Target, the Actinomycetota 16S rRNA (guanine(966)-N(2))-methyltransferase RsmD (possibly one domain of it): MRYIFAKFDSVRVLTGANKSRKLLSSVSEATRPTSSRVRKSIFDILWSRVGIDEKSVLDLFAGTGSLGIEALSRGASKAWFVDQSRSAIKVVKENLLRLGVDPMRYKVVTSTYNSFLDGYQGERFDIAFLDPPYAFTNWDGLLEKVPAAIMVCETGNPIQPPSGFEKLLERKYGTTVVTLVSGSSSGI

Starting minibinder, 68 residues: QFDDLADYFRRQLENFRDDGDDPADDVRLLVAALRRRGVSRRRIAGVARHLADHFSPAELAAIRELLA

This is the structural model for those sequences.
């Protein structure tokens, strides 16, 4: 059944298999999908500027996991999915299982973003997806804690990254702003 | 083959346990997904018995309930 990734319109299966799977309806019913235009644009930007193949990714406000799952479909080596909502994490687990994703290629964590970031002791991610609720305002604090080389920020208004970070690009799509931020601040 | 399925089953449950969620729900999700992919109840039960030492009482109860 090839349906789930086609439903999101921006998702491409890079495994050479013509397999698109429908993601579970609780995602579609509880939360209207983010614009497929925005998701397509995010991955077009990442492909052209960073590459996704063999990259590690963090989906820090995972929701349905669509961004992290899209990255896996495009050849990311590993994706971490973090969300404080148990129901969102259950949907992420069900989607990963339905798609048959190798368990060595993902981690799923029920946690607040602060608890996760404060406790994380692993290697730096290549890419982080940061799509908090639009009411979220502490972007400086978030960007300073996220252990990633590249951060993809979805916001309602433009953001200015803190000192030591670089805004690589900014694009507006209706009410959504996507900002690509380089995460290196340590003389790299 | 049995070894590959047993390894897959174990790694998936270990992967889910680290999130601090309800382990019985994780077993239910995994069994349902394997059944949808055509894995027989008998094969799942055999794998679960082979891996019994890796399961908590709650996980074992969930497996027995789903495969009864």
């Amino acid at each position: 059944m090839r349906y789930i990734f086609a439903k999101f319109d921006s998702v491409r299966v890079l495994t050479g298999a013509n397999k698109s799977r429908k993601l579970l309806s609780s995602v579609s019913e509880a939360t209207r999908p983010t614009s497929s235009r925005v998701r397509k644009s995010i991955f077009d930007i990442l492909w052209s500027r960073v590459g996704i193949d063999e990259k590690s990714v963090l989906d820090l406000f995972a929701g349905t996991g669509s961004l992290g799952i899209e990255a896996l479909s495009r050849g990311a080596s590993k994706a971490w999915f973090v969300d404080q909502s148990r129901s969102a994490i259950k949907v992420v687990k069900e989607n990963l299982l339905r798609l048959g994703v190798d368990p060595m290629r993902y981690k799923v964590v029920t946690s607040t973003y602060n608890s996760f970031l404060d406790g994380y002791q692993g290697e730096r991610f290549d890419i982080a997806f940061l799509d908090p609720p639009y009411a979220f305002t502490n972007w400086d604090g978030l960007l300073e804690k996220v252990p990633a080389a590249i951060m993809v920020c979805e916001t309602g208004n433009p953001i200015q990254p803190p000192s030591g970070f670089e805004k690589l690009l900014e694009r507006k799509y209706g009410t959504t702003v996507v900002t690509l931020v380089s995460g290196s601040s340590s003389g790299i | 083959q049995f070894d590959d399925l047993a390894d897959y089953f174990r790694r998936q449950l270990e992967n889910f346990r680290d999130d601090g969620d309800d382990p019985a729900d994780d077993v239910r999700l995994l069994v349902a997904a394997l059944r949808r992919r055509g894995v027989s109840r008998r094969r799942i039960a055999g794998v679960a018995r082979h891996l019994a030492d890796h399961f908590s009482p709650a996980e074992l109860a969930a497996i027995r309930e789903l495969l009864a």

The site centred on a target helix bearing Arg86, Lys90, Lys93, Glu94, Leu97 and Arg98, followed by Pro103, Met104 and a strand running from Tyr106 to Thr110. Basic side chains thus surrounded a hydrophobic patch, which the binder met with its first two helices and their connecting loop. All structures and all gains, losses and ties described here were computed, not measured. Substitutions always refer to the binder.

## Leu29His

Leu29His ranked far lower than the starting sequence. Leucine, on helix 2, had rested against target Lys90, Lys93 and Glu94, whereas the mutant could not be placed reliably. A polar ring probably suited the aliphatic stems of those side chains less well.

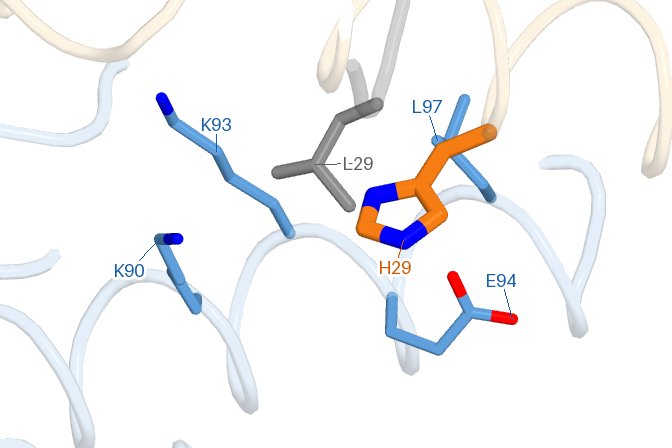
Leu29His beside target Lys90, Lys93, Glu94 and Leu97, with the old side chain gray, the new one orange and target residues blue. Throughout, dashed lines are the polar contacts of just the one model drawn; the text counts only contacts that most of the models share.

## Asn15Glu + Leu30Phe

Predicted binding was much weaker with Asn15Glu + Leu30Phe. Asn15, on helix 1, had hydrogen-bonded to the backbone of target Pro103 and Tyr106, while Leu30, on helix 2, only grazed target Leu97. No dependable binding mode emerged. Either a charge against the backbone or the bulkier ring may have been responsible.

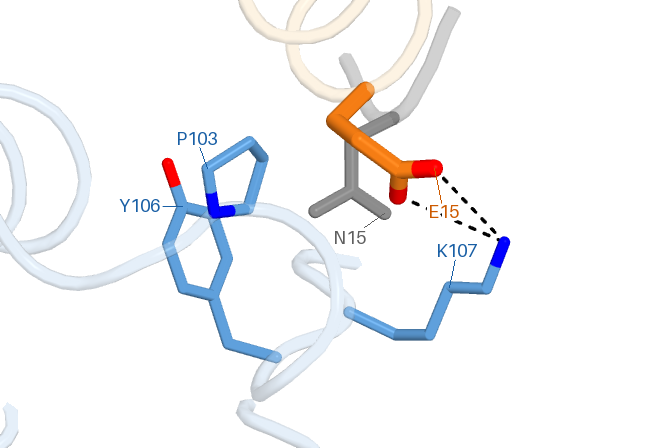
Asn15Glu near target Pro103, Tyr106 and Lys107.

## Asn15Val + Arg36Ser

Asn15Val + Arg36Ser ranked higher and became the parent sequence. Valine replaced the hydrogen bonding to target Pro103 and Tyr106 with nonpolar packing, a plausible fit for two rings. On helix 2, serine made no lasting contact but removed a positive charge beside target Arg98. The binder shifted, its Asp19 reaching target Val108 and its Arg37 the backbone of target Leu97, while its Arg11 left target Met104. Neither substitution could be credited alone.

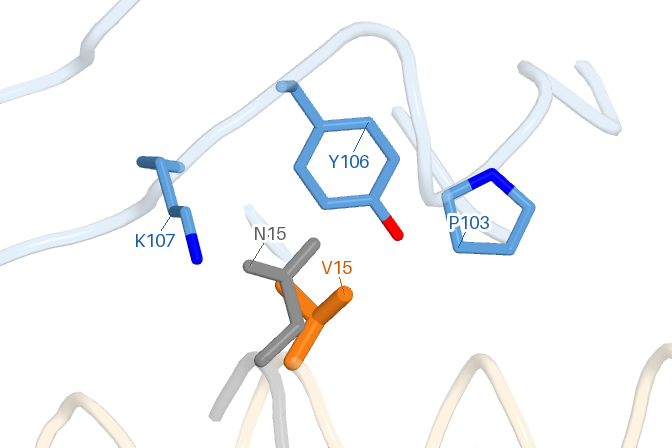
Asn15Val with target Pro103, Tyr106 and Lys107.

## Arg11Asn

Arg11Asn made predicted binding much weaker than the parent's. The helix 1 arginine had lain against target Pro103, and without it the binder's placement became uncertain. Asparagine may have lacked the reach needed in this parent, though that contact hardly explained so large a drop.

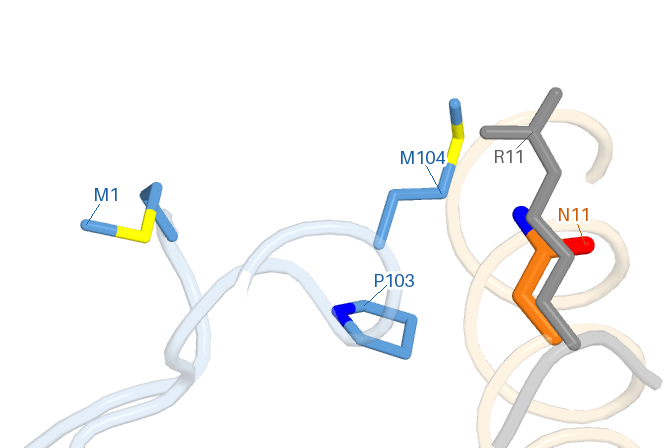
Arg11Asn near target Met1, Pro103 and Met104.

## Asp19Ser

With Asp19Ser, predicted binding was stronger, and the substitution was carried forward. At the end of helix 1, aspartate had formed a salt bridge with target Lys93 and contacted the strand from Val108 to Thr110. Serine hydrogen-bonded to Lys93, stayed against Val108 and made a backbone-to-backbone hydrogen bond with Thr110. Binder Asp21 also gained a bond to target Thr110, while binder Arg37 lost its bond to target Leu97. The smaller side chain may have let this turn settle against the strand.

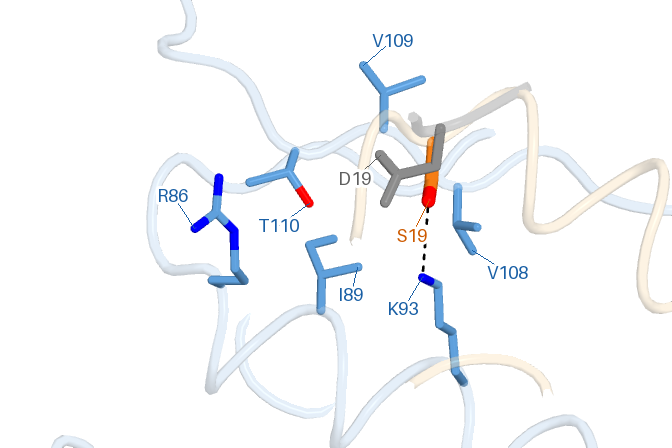
Asp19Ser among target Lys93, Val108, Val109 and Thr110.

## Tyr8Met + Leu29Lys

The mutant Tyr8Met + Leu29Lys ranked far below the parent sequence. Tyr8, on helix 1, had covered target Pro103, and Leu29 had lain along the target helix. No credible complex was modelled. Repulsion between the new lysine and target Lys90 and Lys93 was a likely cause, although losing the tyrosine ring could have contributed.

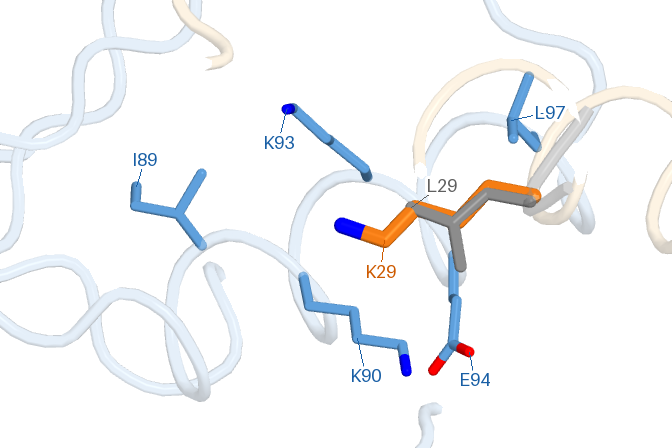
Leu29Lys, laid onto the earlier design's pose, beside target Lys90, Lys93 and Glu94.

## Gln12Thr + Ser36Arg

Gln12Thr + Ser36Arg gave stronger predicted binding and became the new parent sequence. On helix 1, glutamine had touched target Leu97 and hydrogen-bonded to target Tyr106; the shorter, branched threonine leaned on target Pro103 instead. The restored Arg36 only brushed target Arg98. The binder moved, bringing its Leu5 onto target Phe8 and its Arg11 back to target Met104. This added packing may explain the gain, but the two substitutions were not separated.

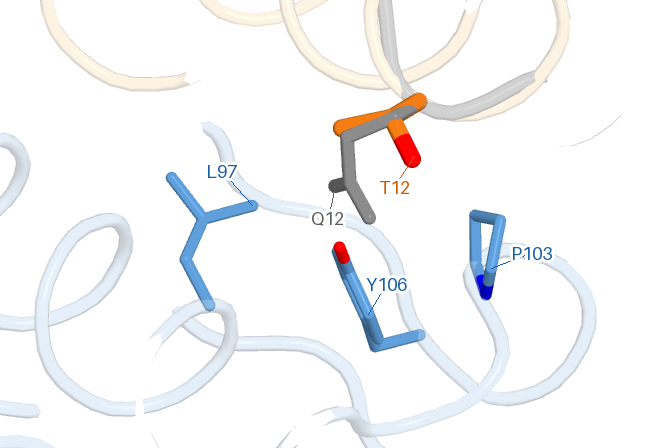
Gln12Thr, with the old binder laid onto the new pose, near target Leu97, Pro103 and Tyr106.

## Arg11Asn revisited

On this parent, Arg11Asn left the ranking about level and was not kept. Asparagine held on to target Pro103 but lost Met104, and binder Tyr8 came off target Phe8. The contrast with the earlier collapse suggested that the need for arginine depended on the rest of the interface.

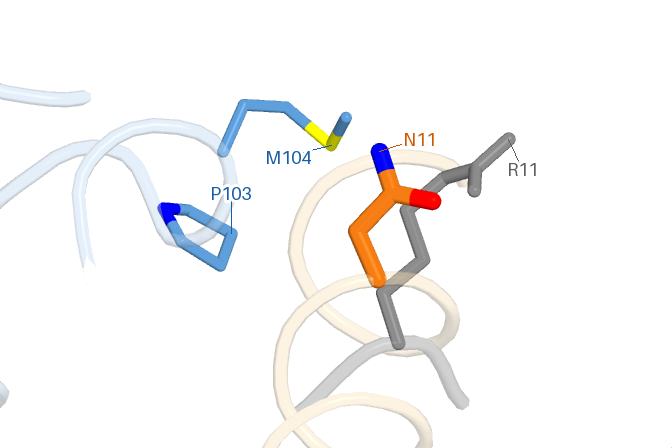
Arg11Asn beside target Pro103 and Met104.

## Phe16Gln + Asp21Ser

Phe16Gln + Asp21Ser ranked far lower. Phenylalanine, on helix 1, had nestled among target Lys93, Leu97 and Tyr106. Glutamine kept those neighbours and added hydrogen bonds, but was probably a poor replacement for a hydrophobic ring. In the loop, serine gave up salt bridges to target Arg86 and Lys93 and a hydrogen bond to Thr110. The binder also shifted, and its Leu29 lost touch with target Lys93.

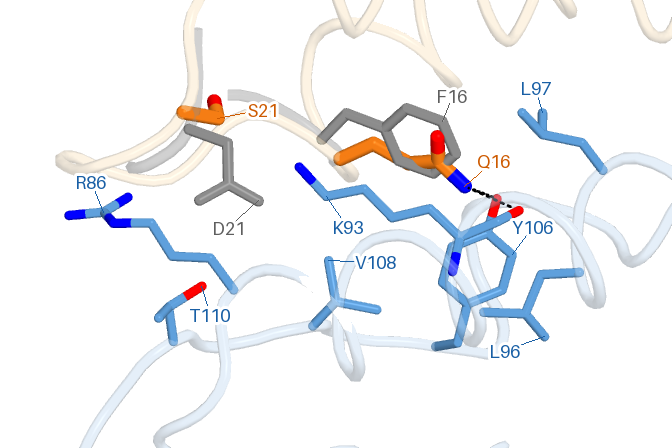
Phe16Gln + Asp21Ser among target Arg86, Lys93, Leu97, Tyr106 and Thr110.

## Asp18Arg + Asp21Asn

Predicted binding was essentially unchanged by Asp18Arg + Asp21Asn, so the parent sequence stayed. Position 18, on helix 1, lost its salt bridge to target Lys107. Asn21 lost the loop's salt bridges but hydrogen-bonded to target Arg86 and Thr110. These charge pairs appeared dispensable, perhaps because hydrogen bonds compensated, including new ones from binder Ser19 and Arg37.

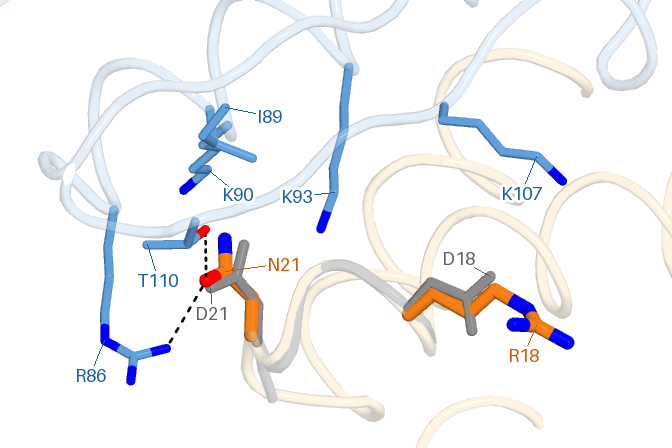
Asp18Arg + Asp21Asn with target Arg86, Lys93, Lys107 and Thr110.

## Val15Leu + Asp18Gln

Val15Leu + Asp18Gln led to weaker predicted binding. Leucine extended beyond target Pro103 and Tyr106 to Lys107, where glutamine replaced the salt bridge with a hydrogen bond. Binder Leu5 and Tyr8 left target Phe8, and binder Thr12 left target Pro103. Since position 18 had tolerated arginine, the likelier cause was the larger leucine displacing helix 1.

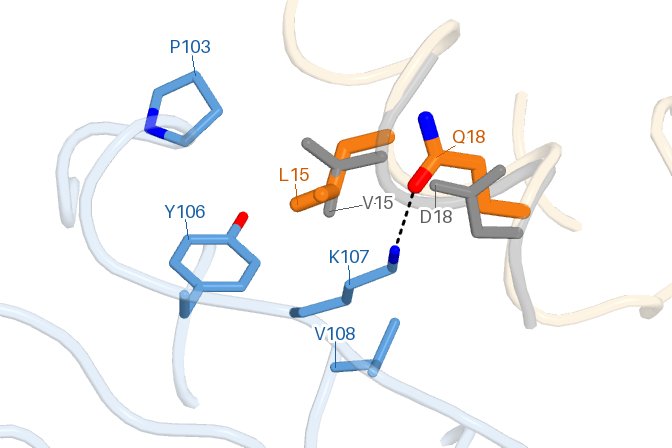
Val15Leu + Asp18Gln beside target Pro103, Tyr106, Lys107 and Val108.

## Arg37His

Arg37His ranked alongside the parent sequence and was not adopted. The hydrogen bond from this helix 2 position moved from the backbone of target Arg98 to that of Leu97. Histidine and binder Leu34 both met target Phe5, while binder Thr12 lost target Pro103, so gains and losses may have cancelled.

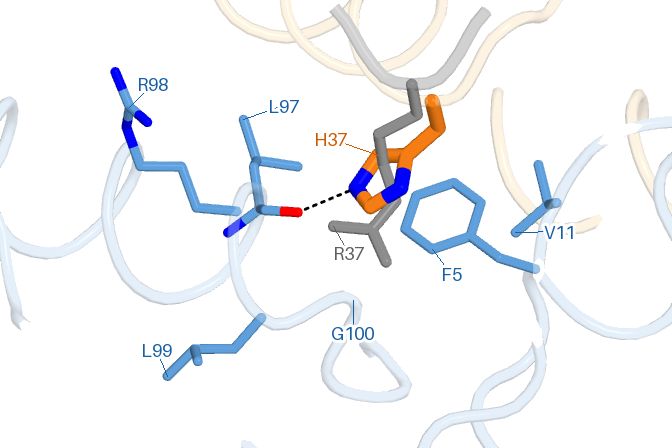
Arg37His near target Phe5, Leu97 and Arg98.

## Asp4Asn

Asp4Asn made little difference to predicted binding and was dropped. Aspartate, early in helix 1, had touched target Phe8. Asparagine found no stable partner, and binder Leu5 and Tyr8 also let go of that ring, suggesting that contact with target Phe8 contributed little by itself.

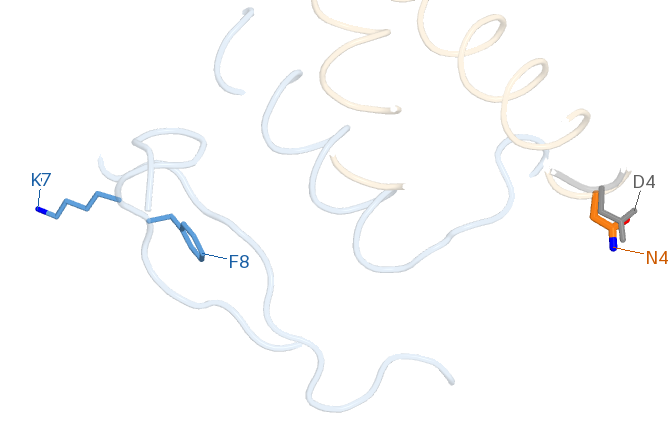
Asp4Asn beside target Lys7 and Phe8.

## Ser19Asn

Ser19Asn roughly tied with the parent sequence, which was retained. Asparagine exchanged serine's hydrogen bond to target Lys93 for packing along Val108 to Thr110 and hydrogen bonds with Thr110. Binder Gly20 and Asp21 lost their bonds to target Arg86 and Thr110, respectively, possibly offsetting the new contacts.

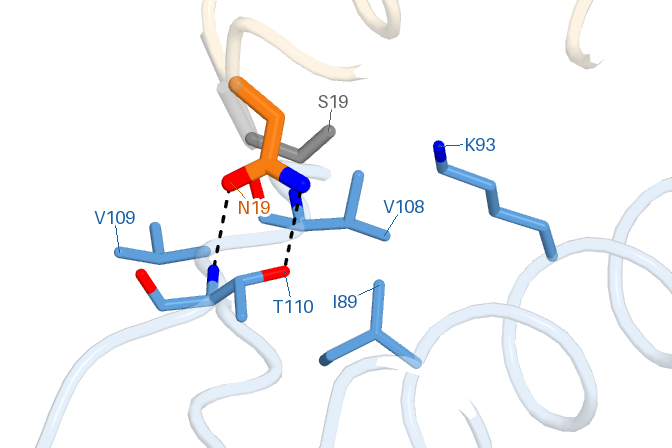
Ser19Asn among target Lys93, Val108, Val109 and Thr110.

## Leu5Tyr + Leu29Tyr

Leu5Tyr + Leu29Tyr ranked lower. Binder positions 5 and 8 both lost target Phe8, while Tyr29 kept leucine's partners, target Lys90, Lys93 and Glu94. Losing Phe8 had been harmless before, so the contacts did not explain the decline; the larger ring at position 29 may have fitted less well.

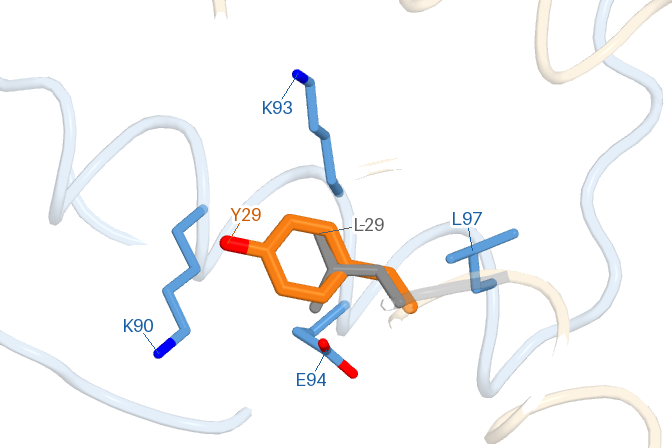
Leu29Tyr against target Lys90, Lys93, Glu94 and Leu97.

## Asp21Asn + Arg43Phe

For Asp21Asn + Arg43Phe, predicted binding stayed about the same, and neither substitution was kept. In a shifted pose, Asn21 retained its hydrogen bond to target Thr110 without the salt bridges to Arg86 and Lys93. On helix 3, phenylalanine gave up arginine's salt bridge to target Asp9 and found no replacement. Again, these charge pairs seemed to matter little.

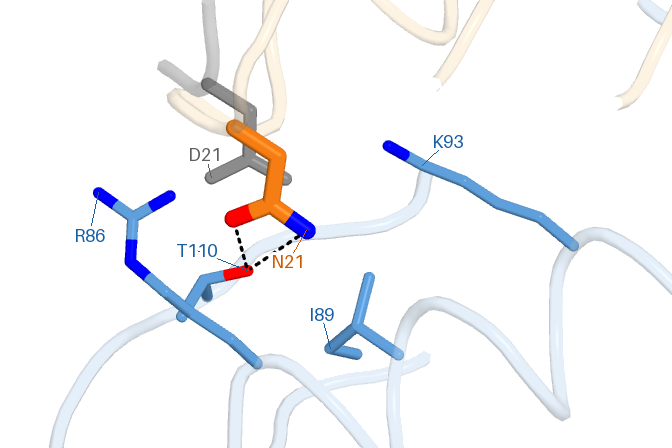
Asp21Asn near target Arg86, Ile89, Lys93 and Thr110.

## The final design

The best design carried Gln12Thr + Asn15Val + Asp19Ser, with Arg36 restored, and ranked far higher than the start: QFDDLADYFRRTLEVFRDSGDDPADDVRLLVAALRRRGVSRRRIAGVARHLADHFSPAELAAIRELLA

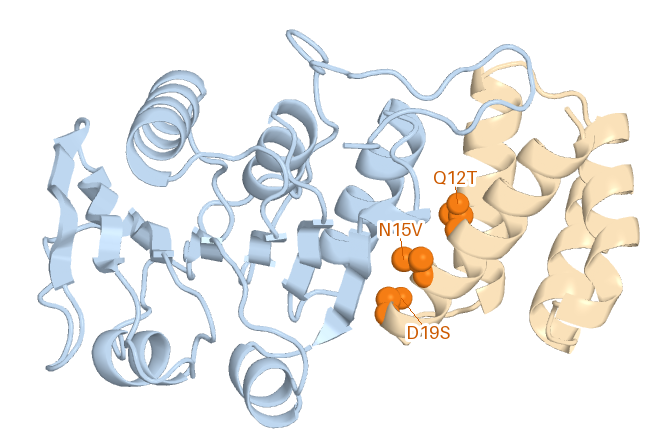
The final complex, with the target pale blue, the binder pale orange and side chains differing from the start as orange spheres.

The predictions favored a closely fitted hydrophobic centre: binder Val15 against target Pro103 and Tyr106, Phe16 among target Lys93, Leu97 and Tyr106, and Leu29 along the target helix. Binder Tyr8, Arg11 and Thr12 completed the cover over target Pro103. The evidence for positions 8, 12, 15 and 16 came only from paired substitutions.

Beside the target strand, they favored a neutral polar residue at binder position 19, serine or asparagine, over aspartate. Salt bridges from binder positions 18, 21 and 43 appeared replaceable, while that from binder Asp26 to target Lys93 went untested. They disfavored mutants with histidine, lysine or tyrosine at 29, glutamate or leucine at 15, or glutamine at 16, pointing to nonpolar side chains of the right size at the centre and more freedom at the rim.